Q: A tryptophan sits in a loop of this target, a DUF6878 domain-containing protein from Alphaproteobacteria. What does an antibody Fv need to fit the surface around it?

The target sequence is: MTNPSDSSATDSCQSDWEAKRAAQEQLHAELQPLNKAALFDALAVARVTHVVVSFDGYGDSGQIENVEVKAGETVVVMPEAMIEVAEAVWDQPAPNRTTISVADEIDRLVYDLLTDTHCGWENNDGAYGDFTFDVAERTITLDYNERYTASENYTHTF

The starting Fv, our current lead, is: VH: EVQLVQSGAEVKKPGESLKISCKGSGYTGRRPWVGWVRQMPGKGLEWMGIINLGDSNTRYSPSFQGQVTISADKSISTAYLQWSSLKASDTAMYYCARFIRRLLFGNYLDYWGQGTLVTVSS VL: QSVLTQPPSVSGAPGQRVTISCTGSSSNIGAGKSVHWYQQLPGTAPKLLIYGNNRRPSGVPDRFSGSKSGTSASLAITGLQSEDEADYYCQSSDVSTRQLVFGGGTKLTVL

Backbone model:
Amino acid sequence: MTNPSDSSATDSCQSDWEAKRAAQEQLHAELQPLNKAALFDALAVARVTHVVVSFDGYGDSGQIENVEVKAGETVVVMPEAMIEVAEAVWDQPAPNRTTISVADEIDRLVYDLLTDTHCGWENNDGAYGDFTFDVAERTITLDYNERYTASENYTHTF
Amino acid sequence: EVQLVQSGAEVKKPGESLKISCKGSGYTGRRPWVGWVRQMPGKGLEWMGIINLGDSNTRYSPSFQGQVTISADKSISTAYLQWSSLKASDTAMYYCARFIRRLLFGNYLDYWGQGTLVTVSS
Amino acid sequence: QSVLTQPPSVSGAPGQRVTISCTGSSSNIGAGKSVHWYQQLPGTAPKLLIYGNNRRPSGVPDRFSGSKSGTSASLAITGLQSEDEADYYCQSSDVSTRQLVFGGGTKLTVL
Repeated sequence: MTNPSDSSATDSCQSDWEAKRAAQEQLHAELQPLNKAALFDALAVARVTHVVVSFDGYGDSGQIENVEVKAGETVVVMPEAMIEVAEAVWDQPAPNRTTISVADEIDRLVYDLLTDTHCGWENNDGAYGDFTFDVAERTITLDYNERYTASENYTHTF
Repeated sequence: EVQLVQSGAEVKKPGESLKISCKGSGYTGRRPWVGWVRQMPGKGLEWMGIINLGDSNTRYSPSFQGQVTISADKSISTAYLQWSSLKASDTAMYYCARFIRRLLFGNYLDYWGQGTLVTVSS
Repeated sequence: QSVLTQPPSVSGAPGQRVTISCTGSSSNIGAGKSVHWYQQLPGTAPKLLIYGNNRRPSGVPDRFSGSKSGTSASLAITGLQSEDEADYYCQSSDVSTRQLVFGGGTKLTVL
């Protein structure tokens, strides 16, 4: 539903929206470390030592190629534990608080980290790489590889 | 709750322009994407393309590239689908839907608008 | 021409089990891409029924289930009810066209 009677307020609405957007990004930056800590706590309780998430993304076809979860040297299944997280949302000042699985938070976190570090990663030729979660160190390391298209020129004279 | 409300039905003649809208509310997450789907009378669902409401990053299905324009007004959480010159073959129901990008579970459409019927006839 | 192939129709009696197939290729389902299912009741917008191959959104009864194997996926409906009469669409992502792809749809008739 459009609101044609409000056309004269466009500049004021735009400026107000930008302030709200900046507040939402600030809230995200404050919440992400807390969500990360909750994830690592749950992984530690499940005795997980490492998670490796491999991705290959382009456009709307990107998807995780592999997730490997390890307890020491033993490959184990993804824990079914649930964690409480909070996320900034598009059109609200308050965070959305939910209970989600460890797998859901891993997916959300890697997607956010990828977008936050390599905005537009899904465009053009796309990208691939790995996220490595080290539970003991409580670190996430991204190994990112960007694709591009190049051409080779050859000239022949006869 | 996520809700997508589309503009009302349209009756047009070939050659006329048209812009229909999809206003979203109650989004979860901070980077909402909106997809557009066409359904011709008695036919199946056809993917048209997506747009990110925040940065207007837009992708089109090859079948619709150059045929329509997908755009957004982020200040009012609204996506648009636009034709510069309608054809009779554009007669269809047009749906918008929230496009979910998930690395673990794939990409899908979880909440749909009610649809906008566009009728193009002489 | 839909990228994913579904039977045009299936039918069953109340209480029965029916399945709806969705056949793709090595560039979509066979590339490991997830399959999602939508239900479209007559005269209404589609509704997400199954996502991520086999996961149900809140409010979808457990008599609906999904599976994926090789280049194909299947939607199973047990305890068939008259309210299940609808069109059903599968959807995946395709790496060669780099976008979403739908099946052609299946009309389920409850006899």

A: That tryptophan is W90. Target residues have no prefix, while H: and L: mark the antibody's heavy and light chains, each numbered sequentially. All structures and binding effects here are computed predictions, not measurements.

Q: What happens in the first trial, with H:T28Q, H:L103M and L:S34M?

A: The set is predicted to be harmless but no better, so it is not kept. In CDR-H3, methionine retains leucine's hydrophobic contacts with I64, V110, Y111 and W121 and reaches F55. L:M34 loses serine's hydrogen bonding to Q63, and H:Q28 stays peripheral.

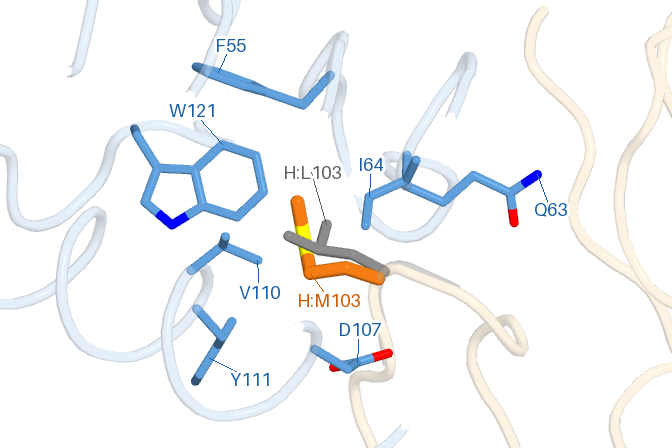
H:L103M near F55, I64 and W121, with the old side chain gray, the new one orange and target residues blue. The close-ups each come from a single predicted structure, whose polar contacts are dashed; a bond that most other predictions lack is treated as absent in the text.

Q: How about H:L104A with H:N107Q?

A: They come out far behind in the prediction, with no reliable placement of the antibody. H:L104 lies against I64, V67, A103 and D107, and H:N107 hydrogen-bonds to the D60 backbone. Alanine probably leaves a gap, though either change could contribute.

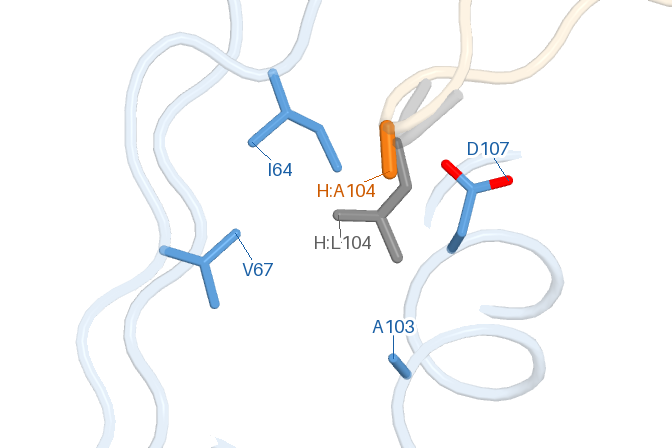
H:L104A beside I64, V67, A103 and D107.

Q: And H:R30N, H:L53V and L:S93R?

A: These are predicted to destabilize the complex severely, leaving its arrangement uncertain. H:R30 forms salt bridges with E25, D112 and D116, which neutral asparagine cannot replace. That is a plausible cause, but the side chains touching W90 and S61 change too.

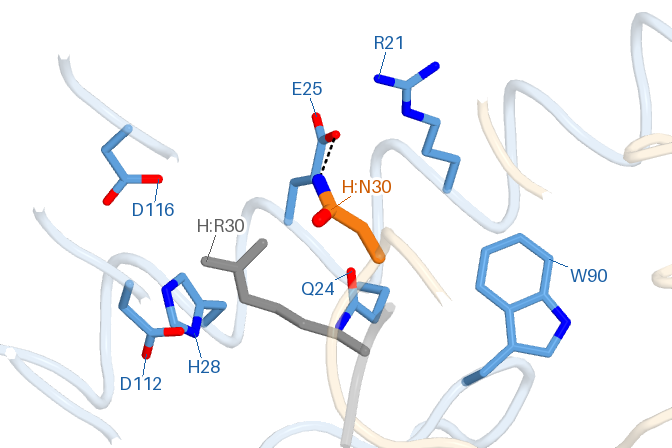
H:R30N among E25, H28, D112 and D116.

Q: What do H:G29Y and H:L53I do?

A: The prediction is about level. In CDR-H1, tyrosine rests against Q24 and W90 but gives up glycine's backbone hydrogen bonds to E87 and W90. In CDR-H2, H:I53 loses contact with W90. Gains and losses may cancel.

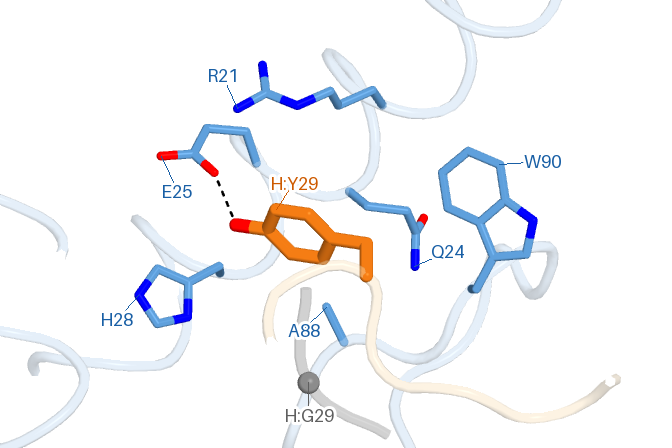
H:G29Y near Q24 and W90, with the old binder laid onto the new pose.

Q: What about H:L103F, H:L104A and L:R98I?

A: This trial is predicted to be very harmful, and no dependable pose emerges. Enlarging one leucine while trimming its neighbor may spoil the fit around I64. L:R98, which leans on Y58, also changes, so the blame cannot be assigned.

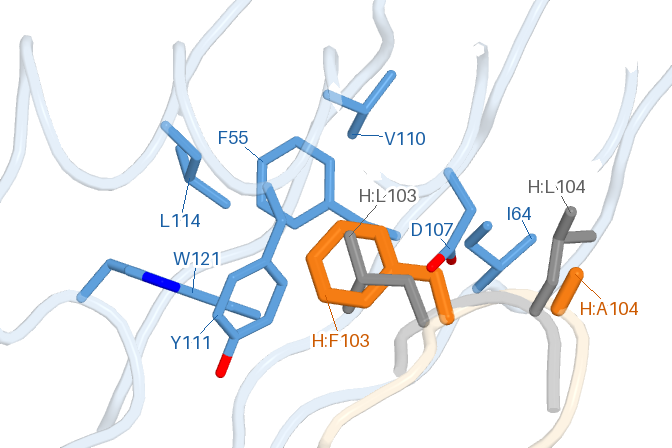
H:L103F and H:L104A near I64, V110 and W121.

Q: What does L:K33R do alone?

A: It is predicted to be neutral. In CDR-L1, arginine is long and positive like lysine, and it likewise bonds to the S61 backbone and lies against Q63.

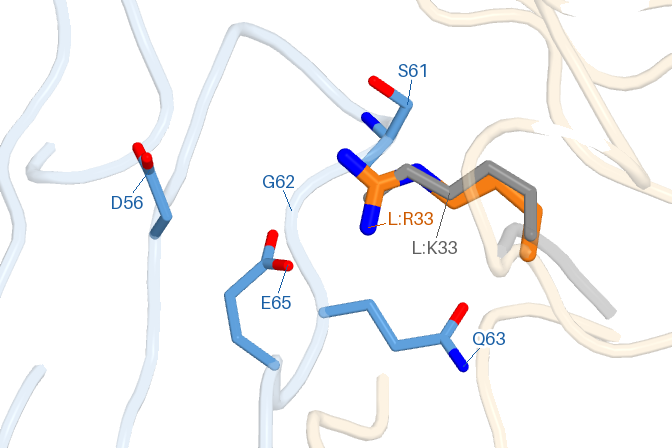
L:K33R beside S61 and Q63.

Q: And H:Y27D?

A: It comes out roughly even in the prediction. Tyrosine's contact with W90 gives way to aspartate's with V89, placing a negative charge near E87. The contacts do not explain why this costs nothing evident.

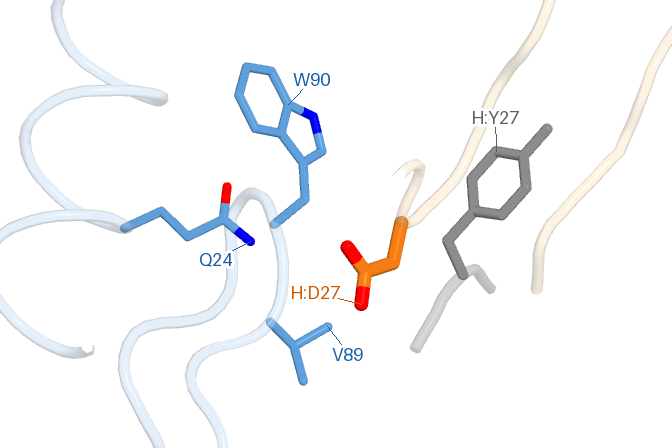
H:Y27D near V89 and W90.

Q: How do H:Y27M, H:P32Y and H:N57Q fare?

A: Together they are predicted to be harmless, without benefit. H:M27 and H:Y32 only graze W90, where their predecessors pack, and H:Q57 loses the hydrogen bond to N123. These contacts appear dispensable here.

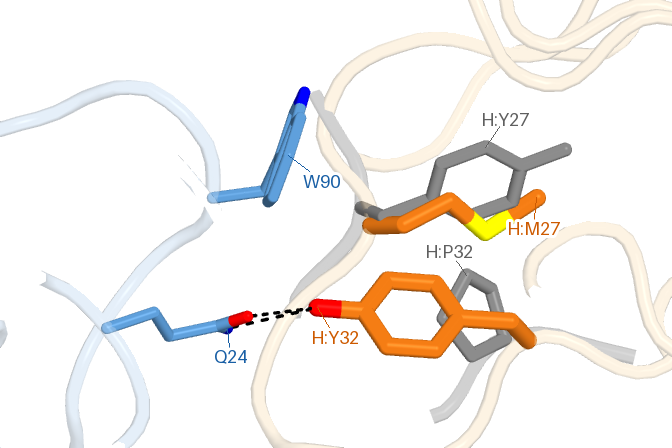
H:Y27M and H:P32Y near Q24 and W90.

Q: What about L:S34M by itself?

A: Predicted stability hardly moves. Serine's hydrogen bonding to Q63 disappears and methionine finds no lasting partner, suggesting that this CDR-L1 contact contributes little.

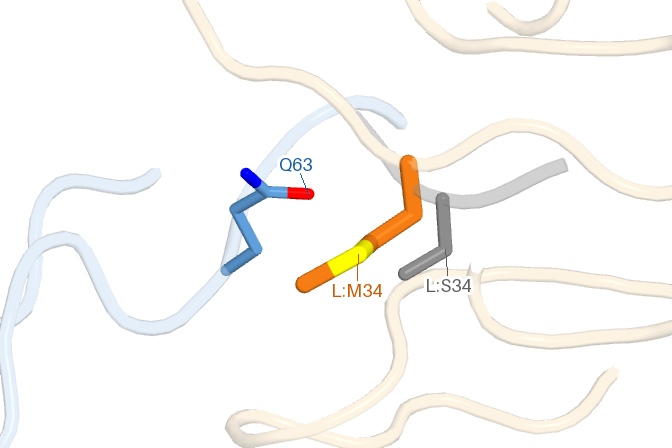
L:S34M beside Q63.

Q: What follows from H:N57D, H:R102D and H:L103F?

A: The variant falls far behind in the prediction, with no trustworthy pose. H:R102 pairs with D104 and D107, so aspartate there probably meets repulsion. Phenylalanine may also crowd the H:L103 pocket, and H:N57D alters a partner of N123. The effects cannot be separated.

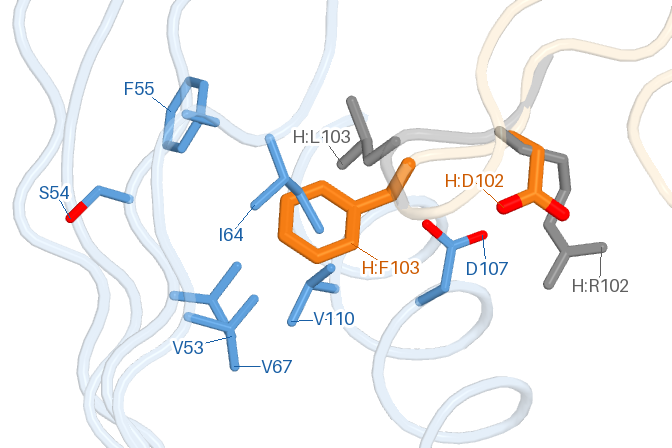
H:L103F and H:R102D near F55, I64 and D107, with the variant laid onto the earlier design's pose.

Q: And H:T28S, H:P32L and H:L104D?

A: They are predicted to destabilize the complex greatly, and its geometry is unresolved. H:T28 is peripheral and H:P32 touches W90, but the likeliest culprit is H:D104. It would put a negative charge where leucine meets hydrophobic I64 and V67, right beside acidic D107.

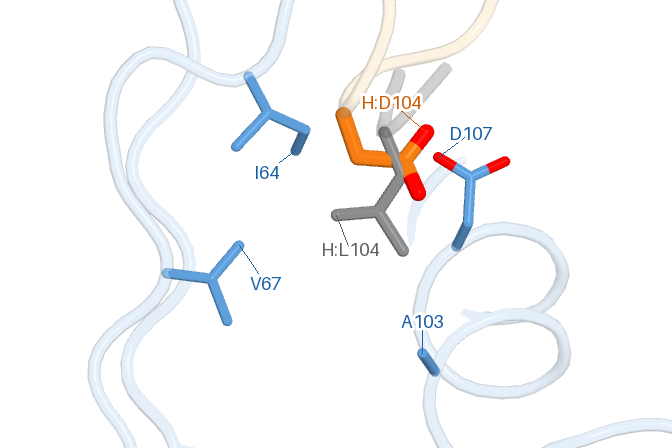
H:L104D among I64, V67, A103 and D107.

Q: What does H:G29S do?

A: The prediction is essentially unchanged, so the starting design remains the current lead. Serine loses glycine's backbone bonds to E87 and W90 and merely brushes Q24, so those bonds seem unnecessary.

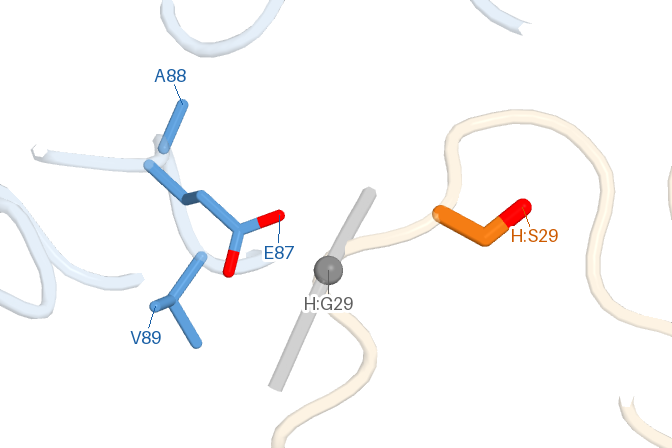
H:G29S near E87, A88 and V89.

Q: How about H:G29I, H:R101F and L:K33Q?

A: This set comes out ahead in the prediction and becomes the current lead. Isoleucine trades glycine's backbone bonds for packing between helical Q24, E25 and H28 and loop residues A88, V89 and W90. H:F101 stays against Y111 but loses arginine's bond to G59, while L:Q33 loses the bond to S61. Filling the space beside W90 with a branched hydrophobic group may explain the gain, but no variant isolates it.

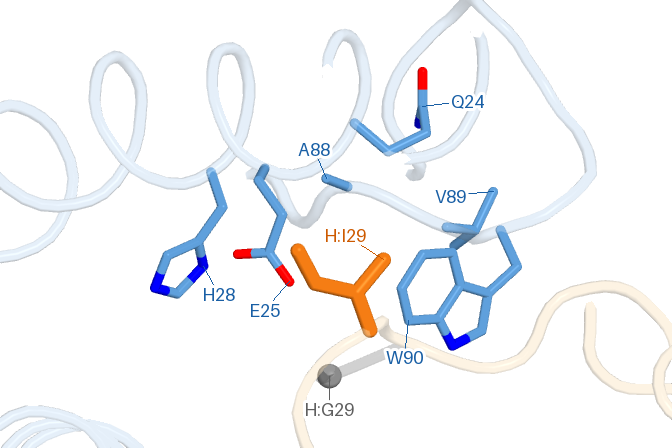
H:G29I among Q24, H28, A88 and W90, with the old binder laid onto the new pose.

Q: What does H:T28S do in that design?

A: It is predicted to be helpful and joins the current lead. Threonine already lies against E87 in this background, and serine adds a hydrogen bond to it, perhaps because its hydroxyl turns more freely without the methyl group. Elsewhere, the H:R30 backbone bonds to Y111 and H:L103 reaches L114, while H:N57 releases N123.

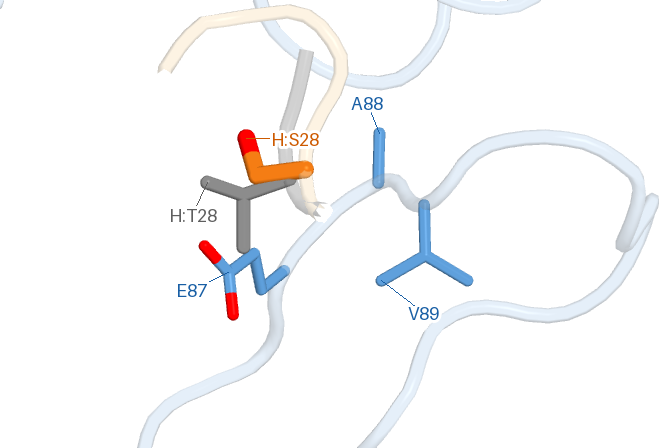
H:T28S beside E87, A88 and V89.

Q: And H:L104W with L:A31G?

A: The pair is predicted to be very harmful and is dropped. Tryptophan keeps V67, A103 and D107 as neighbors, but touches I64 and M78 in place of V53 and I106. The large ring may be unable to sit where leucine does. The light-chain change removes only a glancing contact with I64.

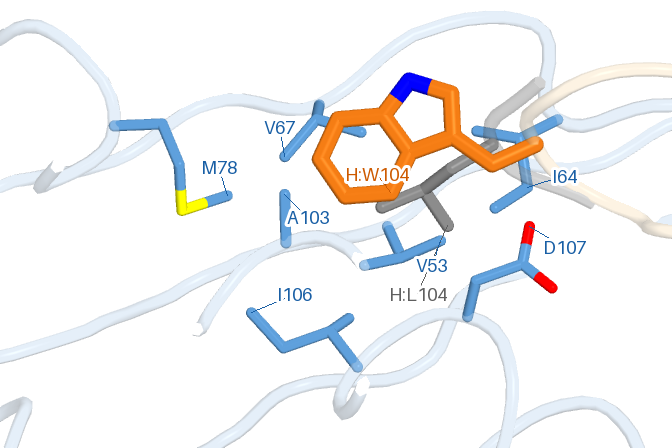
H:L104W among V53, V67, M78 and I106.

Q: What about H:L104A alone?

A: It comes out far behind the current lead in the prediction. Alanine retains the backbone bond to D107 but loses V53, V67, A103 and I106, and the antibody shifts. This isolates position 104 and suggests that leucine seats the loop by filling a hydrophobic pocket.

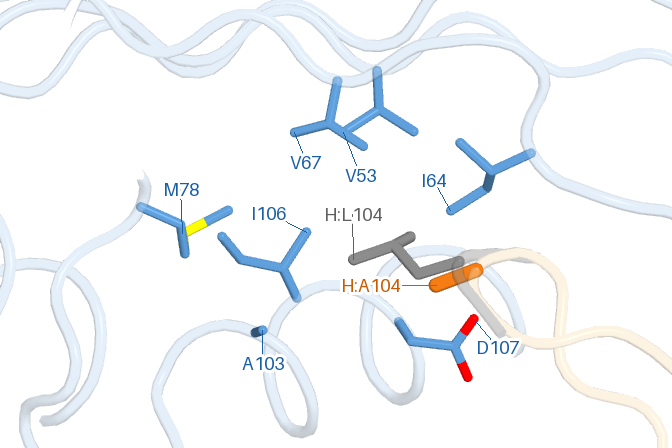
H:L104A among V53, V67, I106 and D107.

Q: How do H:R102S and L:A31G fare?

A: They are predicted to stabilize the complex, and both are kept. Serine replaces arginine's salt bridges to D104 and D107 with a hydrogen bond to D107, while H:R31 gains a salt bridge to that same aspartate. The smaller residue may make room for this exchange. L:G31 only skims I64, as alanine does, though its share of the gain is unknown.

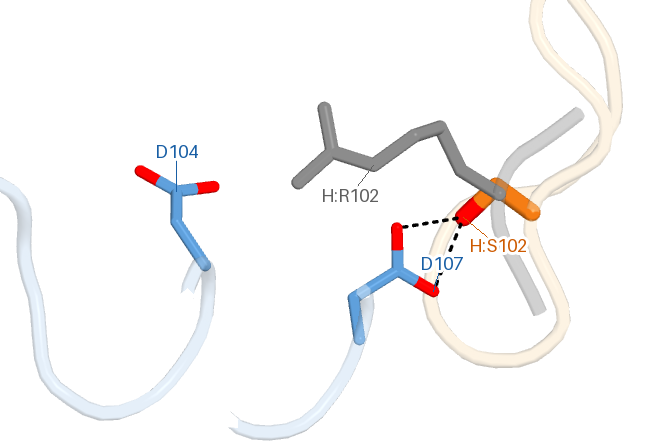
H:R102S beside D104 and D107.

Q: Which design is best overall?

A: The one carrying H:T28S, H:G29I, H:R101F, H:R102S, L:A31G and L:K33Q. It comes out far ahead of the start in the prediction, with a confidently modelled interface.

Its sequence is: VH: EVQLVQSGAEVKKPGESLKISCKGSGYSIRRPWVGWVRQMPGKGLEWMGIINLGDSNTRYSPSFQGQVTISADKSISTAYLQWSSLKASDTAMYYCARFIFSLLFGNYLDYWGQGTLVTVSS VL: QSVLTQPPSVSGAPGQRVTISCTGSSSNIGGGQSVHWYQQLPGTAPKLLIYGNNRRPSGVPDRFSGSKSGTSASLAITGLQSEDEADYYCQSSDVSTRQLVFGGGTKLTVL

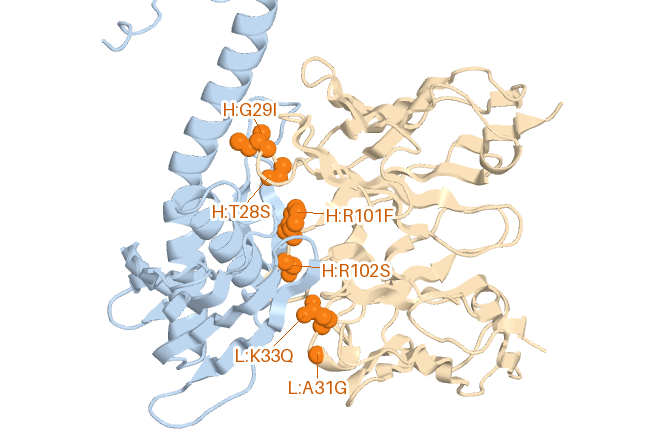
The whole final complex, with the target pale blue, the binder pale orange and side chains that differ from the start as orange spheres.

Q: So what does this target want from a binder?

A: The predictions favor medium-sized hydrophobic side chains in CDR-H3: H:L104 against V53, V67 and I106, and H:L103 against F55, V110, L114 and W121, where methionine also seems tolerated. Beside them, the best design has aromatic H:F101 against Y111 and W121 and small, polar H:S102 at D107, though each arrives with other changes.

In CDR-H1, they favor a small hydroxyl at H:S28 for E87, apparently a branched hydrophobe at H:I29 beside W90, and positive H:R30 and H:R31 facing the acidic helices. Heavy-chain positions 27, 32 and 57 and light-chain positions 33 and 34 look more forgiving.

The clearest thing to avoid is shrinking H:L104, and bulk or negative charge there also looks costly. Phenylalanine in place of H:L103, aspartate at heavy-chain position 102 and loss of H:R30 are suspect too, although each is predicted to weaken binding only as part of a combination.